Side-chain replacements in a minibinder against a Pseudoalteromonas PTS EIIA protein

The target is a PTS EIIA type-1 domain-containing protein from Pseudoalteromonas, or possibly one domain of it: MIFSTPIKYAPITQIANPLLHIASPFSGKVLPLIHHPVQLFSTGVLGIGVIVKTNQALMLAPCKGKVIRTTQQGCEFVIRAESGLQLLIHLHIPSEYKKMENLLQHSVGKKSVSPGDVLCYYDVPQDTPILGSLIILNADKLGPCYYPLNNVNAGKDPLITLARACKL

The starting design is an 86-residue minibinder: NSNDNSPESIPDLAQQFALDVEIRRLAKELIQVYFAFMAFQSSERGGDVETARRFRRRKAELFNEIERLMAQYDAIEARLERRRRQ

Predicted starting complex, target first:
């Protein structure tokens, strides 16, 4: 155990005292972050989060907020949500497709975003293995977090639900 | 925990606390390095090979130290758990 309890599945009806739902940037099957092939993510040293195994290299903004950091390739965004959370959103695609000519749409640079805004969209071959990740950075002092759905639609479904910590 | 106040457990708990503090300090530094690398990659100098190698090296150094300390933390936890079952 490092910092915070890893995010685990719990259906919304079993989550006591839900405070906040974070919409999914990706469509697909939700998996625990420990299964991410990048050890920096899977060990939880950056924070708690989940994977979305997706068929589309598309990343949507999960909330209203400000883009704090991104890269020119548009596969990584750090967004400060109005709630105060800092969210790392990462698109993991094979390196041969991470080229500017494959980048169909993006929001590179620091600016305000609204839920559902396209952050990046890559043209990749069908059946390309693609993982999306949503990580809450510096998640110390958060109450329990869950992923309430095993499958999500980008921009429509909650990916992470934060609950109030039970005191004492 | 019933045995956490025993004389044998007090040094272990103190060491776990010290490890937790240091692991959190290193993780904070690792997050800052990760942010700095992102800023570097987006800058005009983002193609400089030597600077990228220094960032990757620093990330690896911090991550490996965190893993080493986490292993020490886990070993202590296993020892404490054995005492609790006695």
């Amino acid at each position: 155990m490092i910092f915070s309890t890893p995010i685990k599945y719990a259906p919304i009806t079993q989550i006591a005292n839900p405070l906040l739902h974070i919409a999914s940037p990706f469509s697909g099957k939700v998996l625990p972050l420990i299964h991410h092939p990048v050890q920096l993510f899977s060990t939880g040293v950056l924070g708690i989060g989940v994977i979305v195994k997706t068929n589309q290299a598309l990343m949507l903004a999960p909330c209203k907020g400000k883009v704090i950091r991104t890269t020119q390739q548009g596969c990584e965004f750090v967004i400060r949500a109005e709630s105060g959370l800092q969210l790392l959103i990462h698109l993991h695609i094979p390196s041969e497709y991470k080229k500017m000519e494959n980048l169909l749409q993006h929001s590179v640079g620091k600016k305000s975003v609204s839920p559902g805004d396209v952050l990046c969209y890559y043209d990749v071959p069908q059946d390309t293995p693609i993982l999306g990740s949503l990580i809450i950075l510096n998640a110390d002092k958060l109450g329990p977090c869950y992923y309430p759905l095993n499958n999500v639609n980008a921009g429509k479904d909650p990916l992470i639900t934060l609950a109030r910590a039970c005191k004492l | 925990n019933s045995n956490d106040n025993s004389p044998e457990s007090i040094p272990d708990l103190a060491q776990q606390f010290a490890l937790d503090v240091e692991i959190r300090r290193l993780a904070k530094e690792l997050i800052q390095v990760y942010f700095a690398f992102m800023a570097f990659q987006s800058s005009e100098r983002g193609g400089d090979v030597e600077t990228a190698r220094r960032f990757r090296r620093r990330k690896a150094e911090l991550f490996n130290e965190i893993e080493r300390l986490m292993a020490q933390y886990d070993a202590i936890e296993a020892r404490l758990e054995r005492r609790r079952r006695q």

The site on the target includes a helical stretch carrying Q39, L40, F41 and T43, followed by loop residues V45 and L46. Strands supply R69, T70, T71, E76, V78 and L88, and further loops add the N-terminal M1 to S4, plus L137 and D140. The binder faces this surface with two helices.

All structures and binding outcomes here come from computed models of the complex, not from measurement. Each mutant is compared with the parent, meaning the best design up to that point.

1. Q: True or false: R24M is predicted to outperform the parent in binding the target. A: False, it is expected to underperform, and the parent stays. In helix 1, R24 hydrogen bonds to the backbone of target I2. A methionine side chain cannot donate that bond, which may explain the setback, although the mutant's pose is too uncertain to tell.

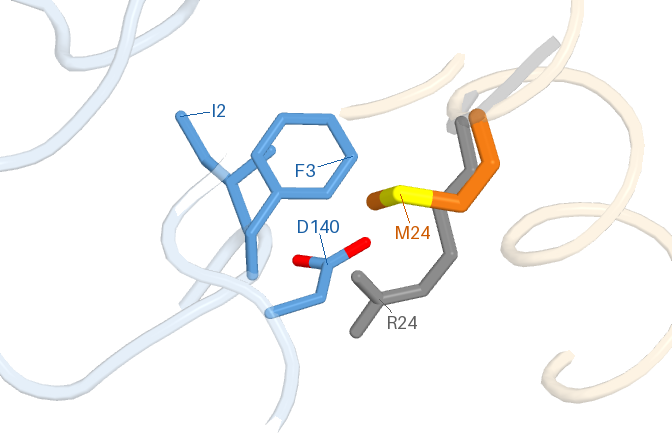
R24M laid onto the parent's pose near target I2, F3 and D140, with the old side chain gray, the new one orange and target residues blue. The close-ups each come from a single predicted structure, whose polar contacts are dashed; the text goes by what most predictions agree on, which may be fewer bonds.

2. Q: Is the modelled interaction likely to be reinforced by E67M? A: Yes, greatly, and this mutant becomes the parent. E67, in helix 2, only grazes target Q39 and T43, whereas methionine rests against T43. Binder L30 also gains contact with target L46, and binder Y34 with target E76. An uncharged, flexible side chain plausibly suits the threonine's methyl group better than a carboxylate does.

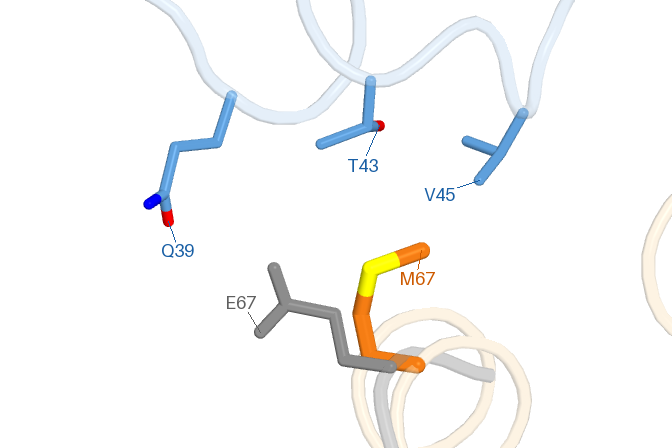
E67M beside target Q39, T43 and V45.

3. Q: Judge the F35E mutant: does predicted binding drop? A: Yes, it drops sharply, and the replacement is discarded. F35, in helix 1, lies against target R69, V78 and L137, and its backbone hydrogen bonds to that arginine. Glutamate might look like a partner for the arginine, but the mutant has no reliable pose. Placing a charge beside valine and leucine probably costs too much.

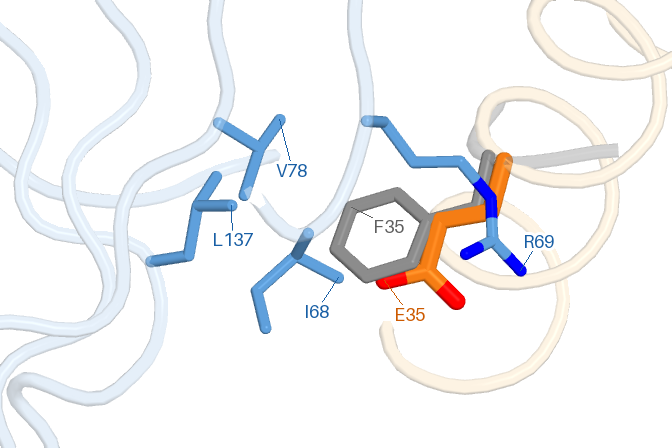
F35E laid onto the parent's pose, with target R69, V78 and L137.

4. Q: True or false: M38L would beat the parent in predicted binding. A: False, it falls far short, so M38 stays. From helix 1, methionine spans target R69, T70, T71, E76 and V78, of which leucine keeps only R69 and E76. Binder Y34 also loses its hold on target E76, and binder L30 on target L46. The shorter, branched leucine seems unable to follow the strand surface.

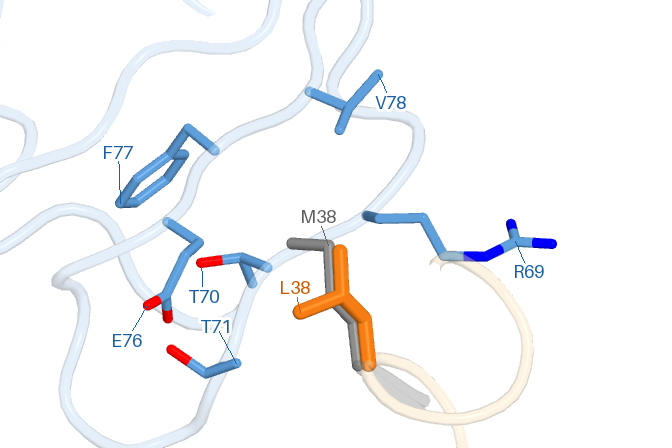
M38L against target R69, T70, T71, E76 and V78.

5. Q: Is Y34F expected to strengthen the interaction? A: No, it is predicted to weaken it badly, and the parent stands. Y34, in helix 1, contacts target L40, F41, L46, E76 and L88 and hydrogen bonds to the glutamate. Phenylalanine keeps just target L40 and L88, and binder L30 loses target L46. Since only a hydroxyl is removed, its bond probably holds the whole ring in place.

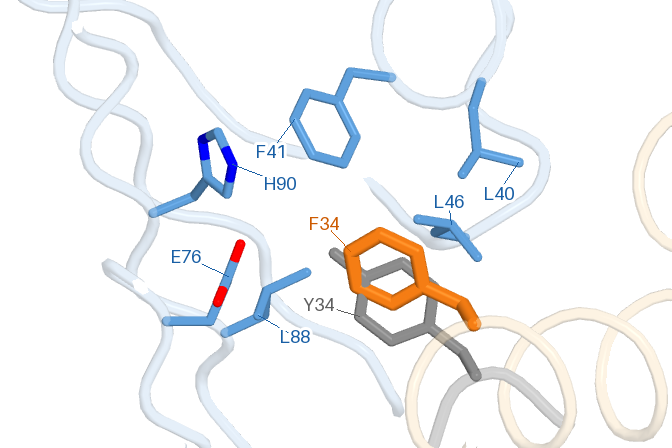
Y34F among target L40, F41, L46, E76 and L88.

6. Q: Consider M70K: does computed binding drop? A: No, it climbs, and K70 is carried forward. In helix 2, methionine touches target I2 and F3, while lysine in this model touches only F3. Elsewhere, binder R24 gains a salt bridge with target D140. Lysine's long hydrocarbon stem can lie along a ring while its charge stays in water, and the benefit may come partly from the new salt bridge.

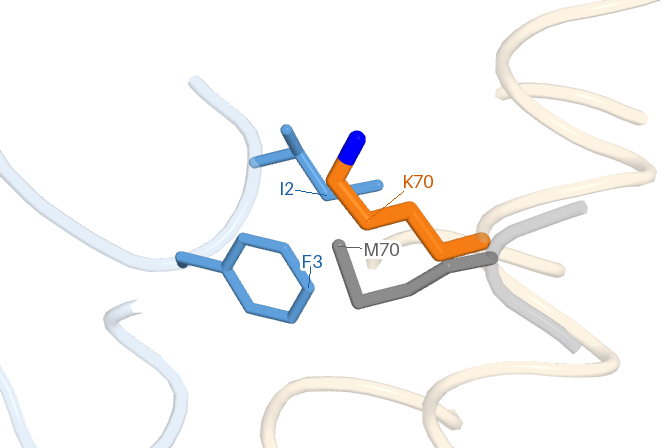
M70K next to target I2 and F3.

7. Q: True or false: A75E is expected to bind better than the parent. A: False, the two roughly tie in the prediction, and A75 stays. Neither residue at this helix 2 position makes a lasting contact with the target, which probably explains the tolerance. The salt bridge from binder R24 to target D140 disappears without evident cost, so that bridge alone is a doubtful explanation for the previous gain.

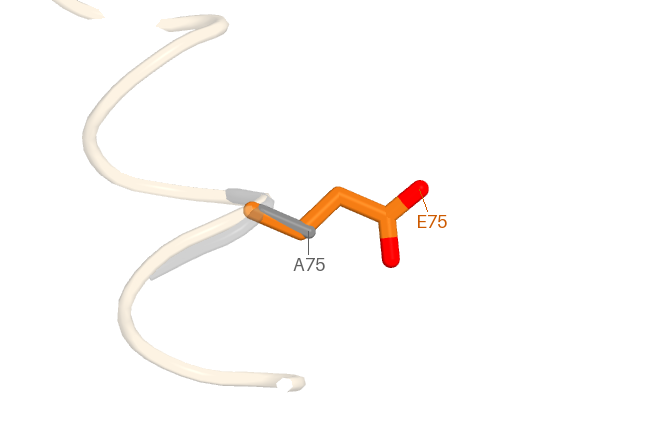
A75E, with no target residue near enough to draw.

8. Q: Is the modelled interaction likely to be reinforced by D20A? A: No, it is likely left as is, and the parent is unchanged. D20, in helix 1, merely brushes target M1 and I2. Alanine settles against target F3 instead, but this small nonpolar contact appears to add little.

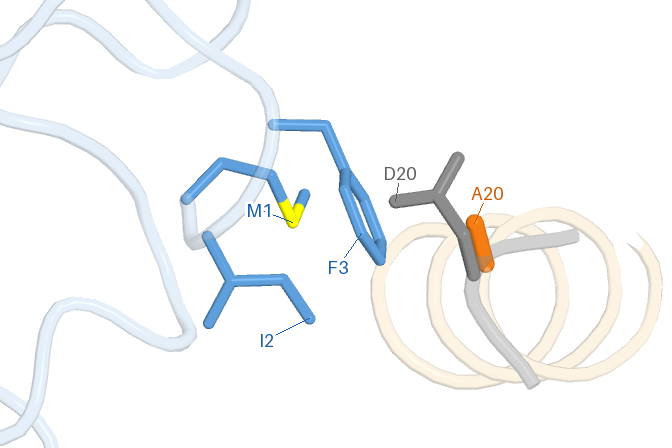
D20A near target M1, I2 and F3.

9. Q: Judge the I31A mutant: does predicted binding fall? A: Yes, steeply, so I31 is retained. This helix 1 isoleucine presses on target L46, which alanine hardly reaches. Binder L30, Y34 and F63 also lose packing against target L46, E76 and L40, respectively. Removing the bulk probably leaves a gap that loosens the surrounding interface.

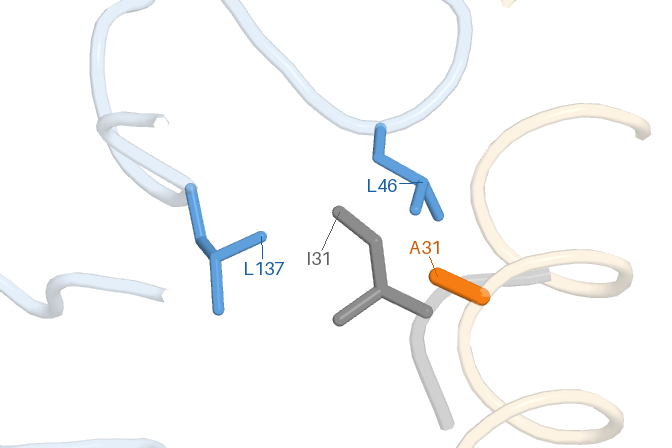
I31A facing target L46 and L137.

10. Q: True or false: F35L would outperform the parent in modelled binding. A: True, and it becomes the new parent. Leucine preserves the backbone hydrogen bond to target R69 and the packing against target R69 and V78. It gives up target L137, which binder I31 now contacts. Binder A39 also reaches target R69, and binder R24 hydrogen bonds to target S4. Read alongside F35E, this suggests that the position needs a nonpolar side chain, and that one smaller than phenylalanine lets its neighbors settle closer.

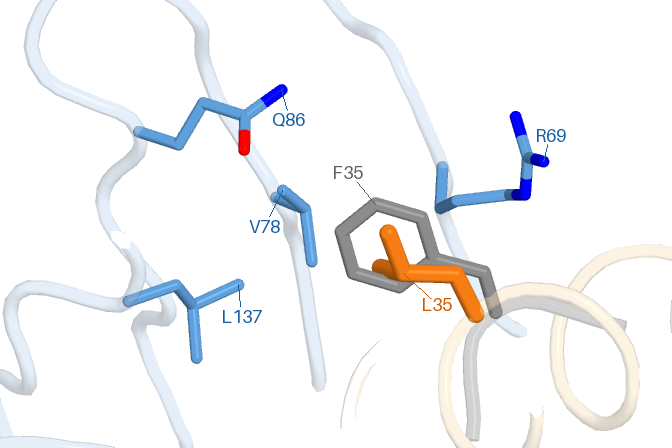
F35L with target R69, V78, Q86 and L137.

11. Q: Is L30R likely to reinforce the interaction? A: No, it is predicted to undermine it severely, and L30 stays. This helix 1 leucine sits on the nonpolar patch formed by target L40, V45 and L46. The mutant cannot be placed on the target with confidence, so its contacts are unknown. A long, charged side chain is presumably hard to bury there.

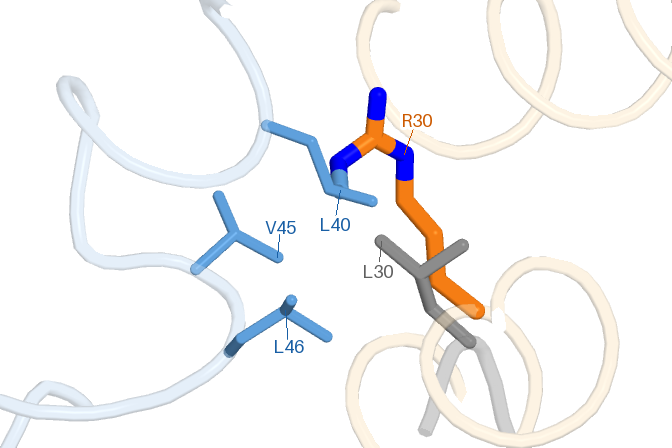
L30R by target L40, V45 and L46.

12. Q: Take D20S: does computed binding drop? A: No, it holds about steady, and the parent is kept. Serine trades aspartate's glancing contact with target M1 and I2 for packing against target F3. Binder I23 and Y73 also meet that ring, while binder R24 loses its links to target S4 and D140. These shifts may cancel out, or may simply matter little.

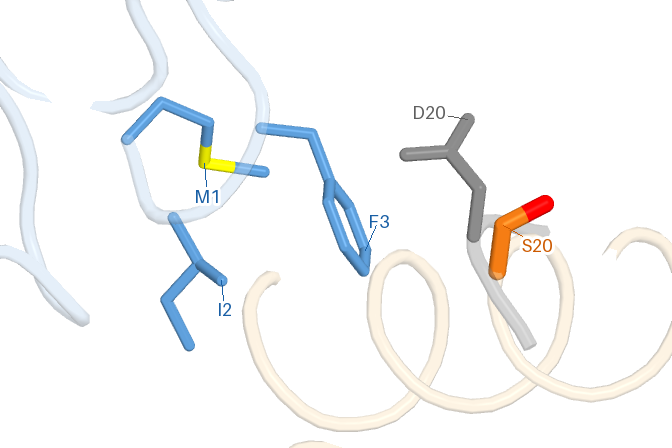
D20S alongside target M1, I2 and F3.

13. Q: True or false: Y34L is predicted to bind better than the parent. A: False, it is expected to do worse, and Y34 remains. Leucine only skims target L46 and L88, giving up tyrosine's broad packing and its hydrogen bond to target E76. Binder I23 gains target F3 and binder I31 gains target N138, while binder R24 loses target S4. As with Y34F, nonpolar character alone seems insufficient here.

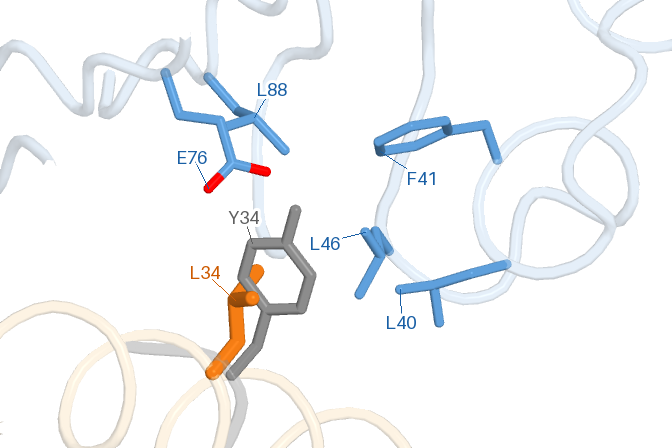
Y34L amid target L40, F41, L46, E76 and L88.

14. Q: Is L30I expected to tighten the interaction? A: No, predicted binding is about the same, and the replacement is not adopted. Isoleucine keeps target L40 and V45 but misses target L46. Binder I66 picks up target V45 and binder I23 target F3, while binder R24 exchanges its polar links to target S4 and D140 for contact with target M1. Unlike arginine, isoleucine preserves the greasy character this patch seems to need.

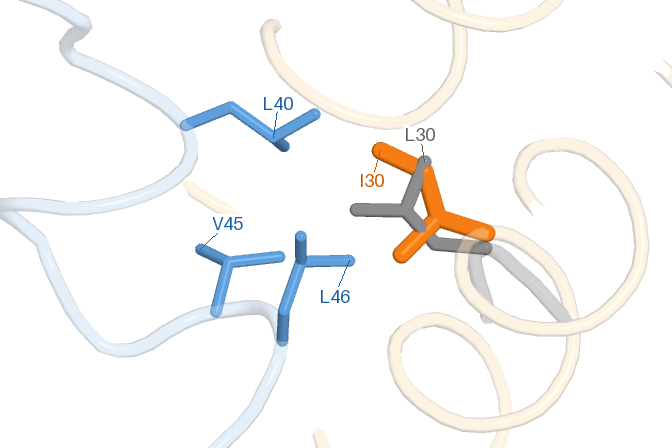
L30I opposite target L40, V45 and L46.

15. Q: Judge the M67I mutant: does modelled binding drop? A: No, it stays roughly level, and the parent keeps M67. Both side chains lean on target T43, and losing the bond from binder R24 to target S4 has no clear effect. Together with E67M, this suggests that a nonpolar contact matters more here than its exact shape.

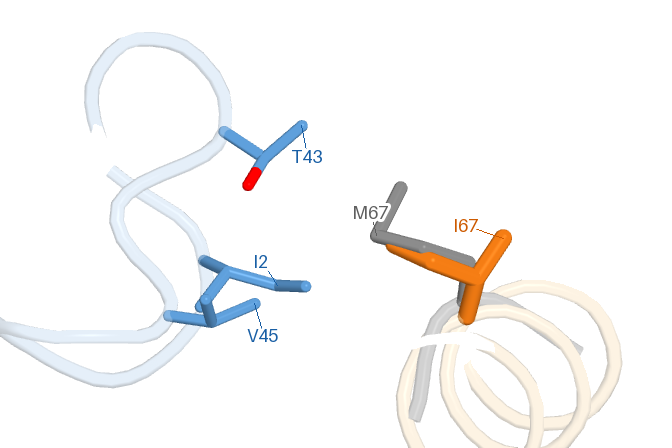
M67I close to target I2, T43 and V45.

The best design overall is mutant 10, which carries F35L+M70K+E67M relative to the start: NSNDNSPESIPDLAQQFALDVEIRRLAKELIQVYLAFMAFQSSERGGDVETARRFRRRKAELFNEIMRLKAQYDAIEARLERRRRQ

Its predicted binding is far better than that of the starting design, and its interface is modelled with confidence.

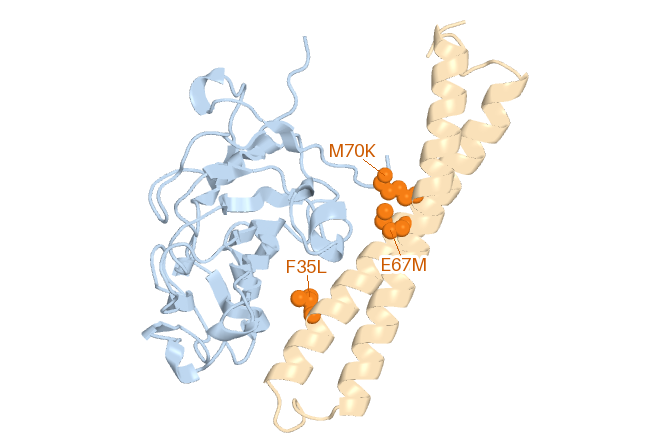
The whole final complex, with the target pale blue, the binder pale orange and the side chains that differ from the start as orange spheres.

So what does this target want from a binder? The predictions favor a closely fitted, mostly nonpolar face on helix 1. That means leucine or isoleucine at binder position 30 and isoleucine's bulk at 31, covering the patch around target L46. At binder position 35, leucine is preferred to phenylalanine. Binder Y34 supplies both a ring and a hydroxyl for target E76, and binder M38 supplies the reach to cross the strands.

On helix 2, the models favor methionine or isoleucine at 67, against target T43, and lysine over methionine at 70, near the target's N-terminus. Back on helix 1, arginine is favored over methionine at 24, although its polar partners vary. Binder F63 and S42 also contact the target but are untested, while positions 20 and 75 tolerate the replacements tried. The predictions argue against putting charge at binder positions 30 or 35, shrinking 31 to alanine, swapping M38 for leucine, or taking the hydroxyl away from 34.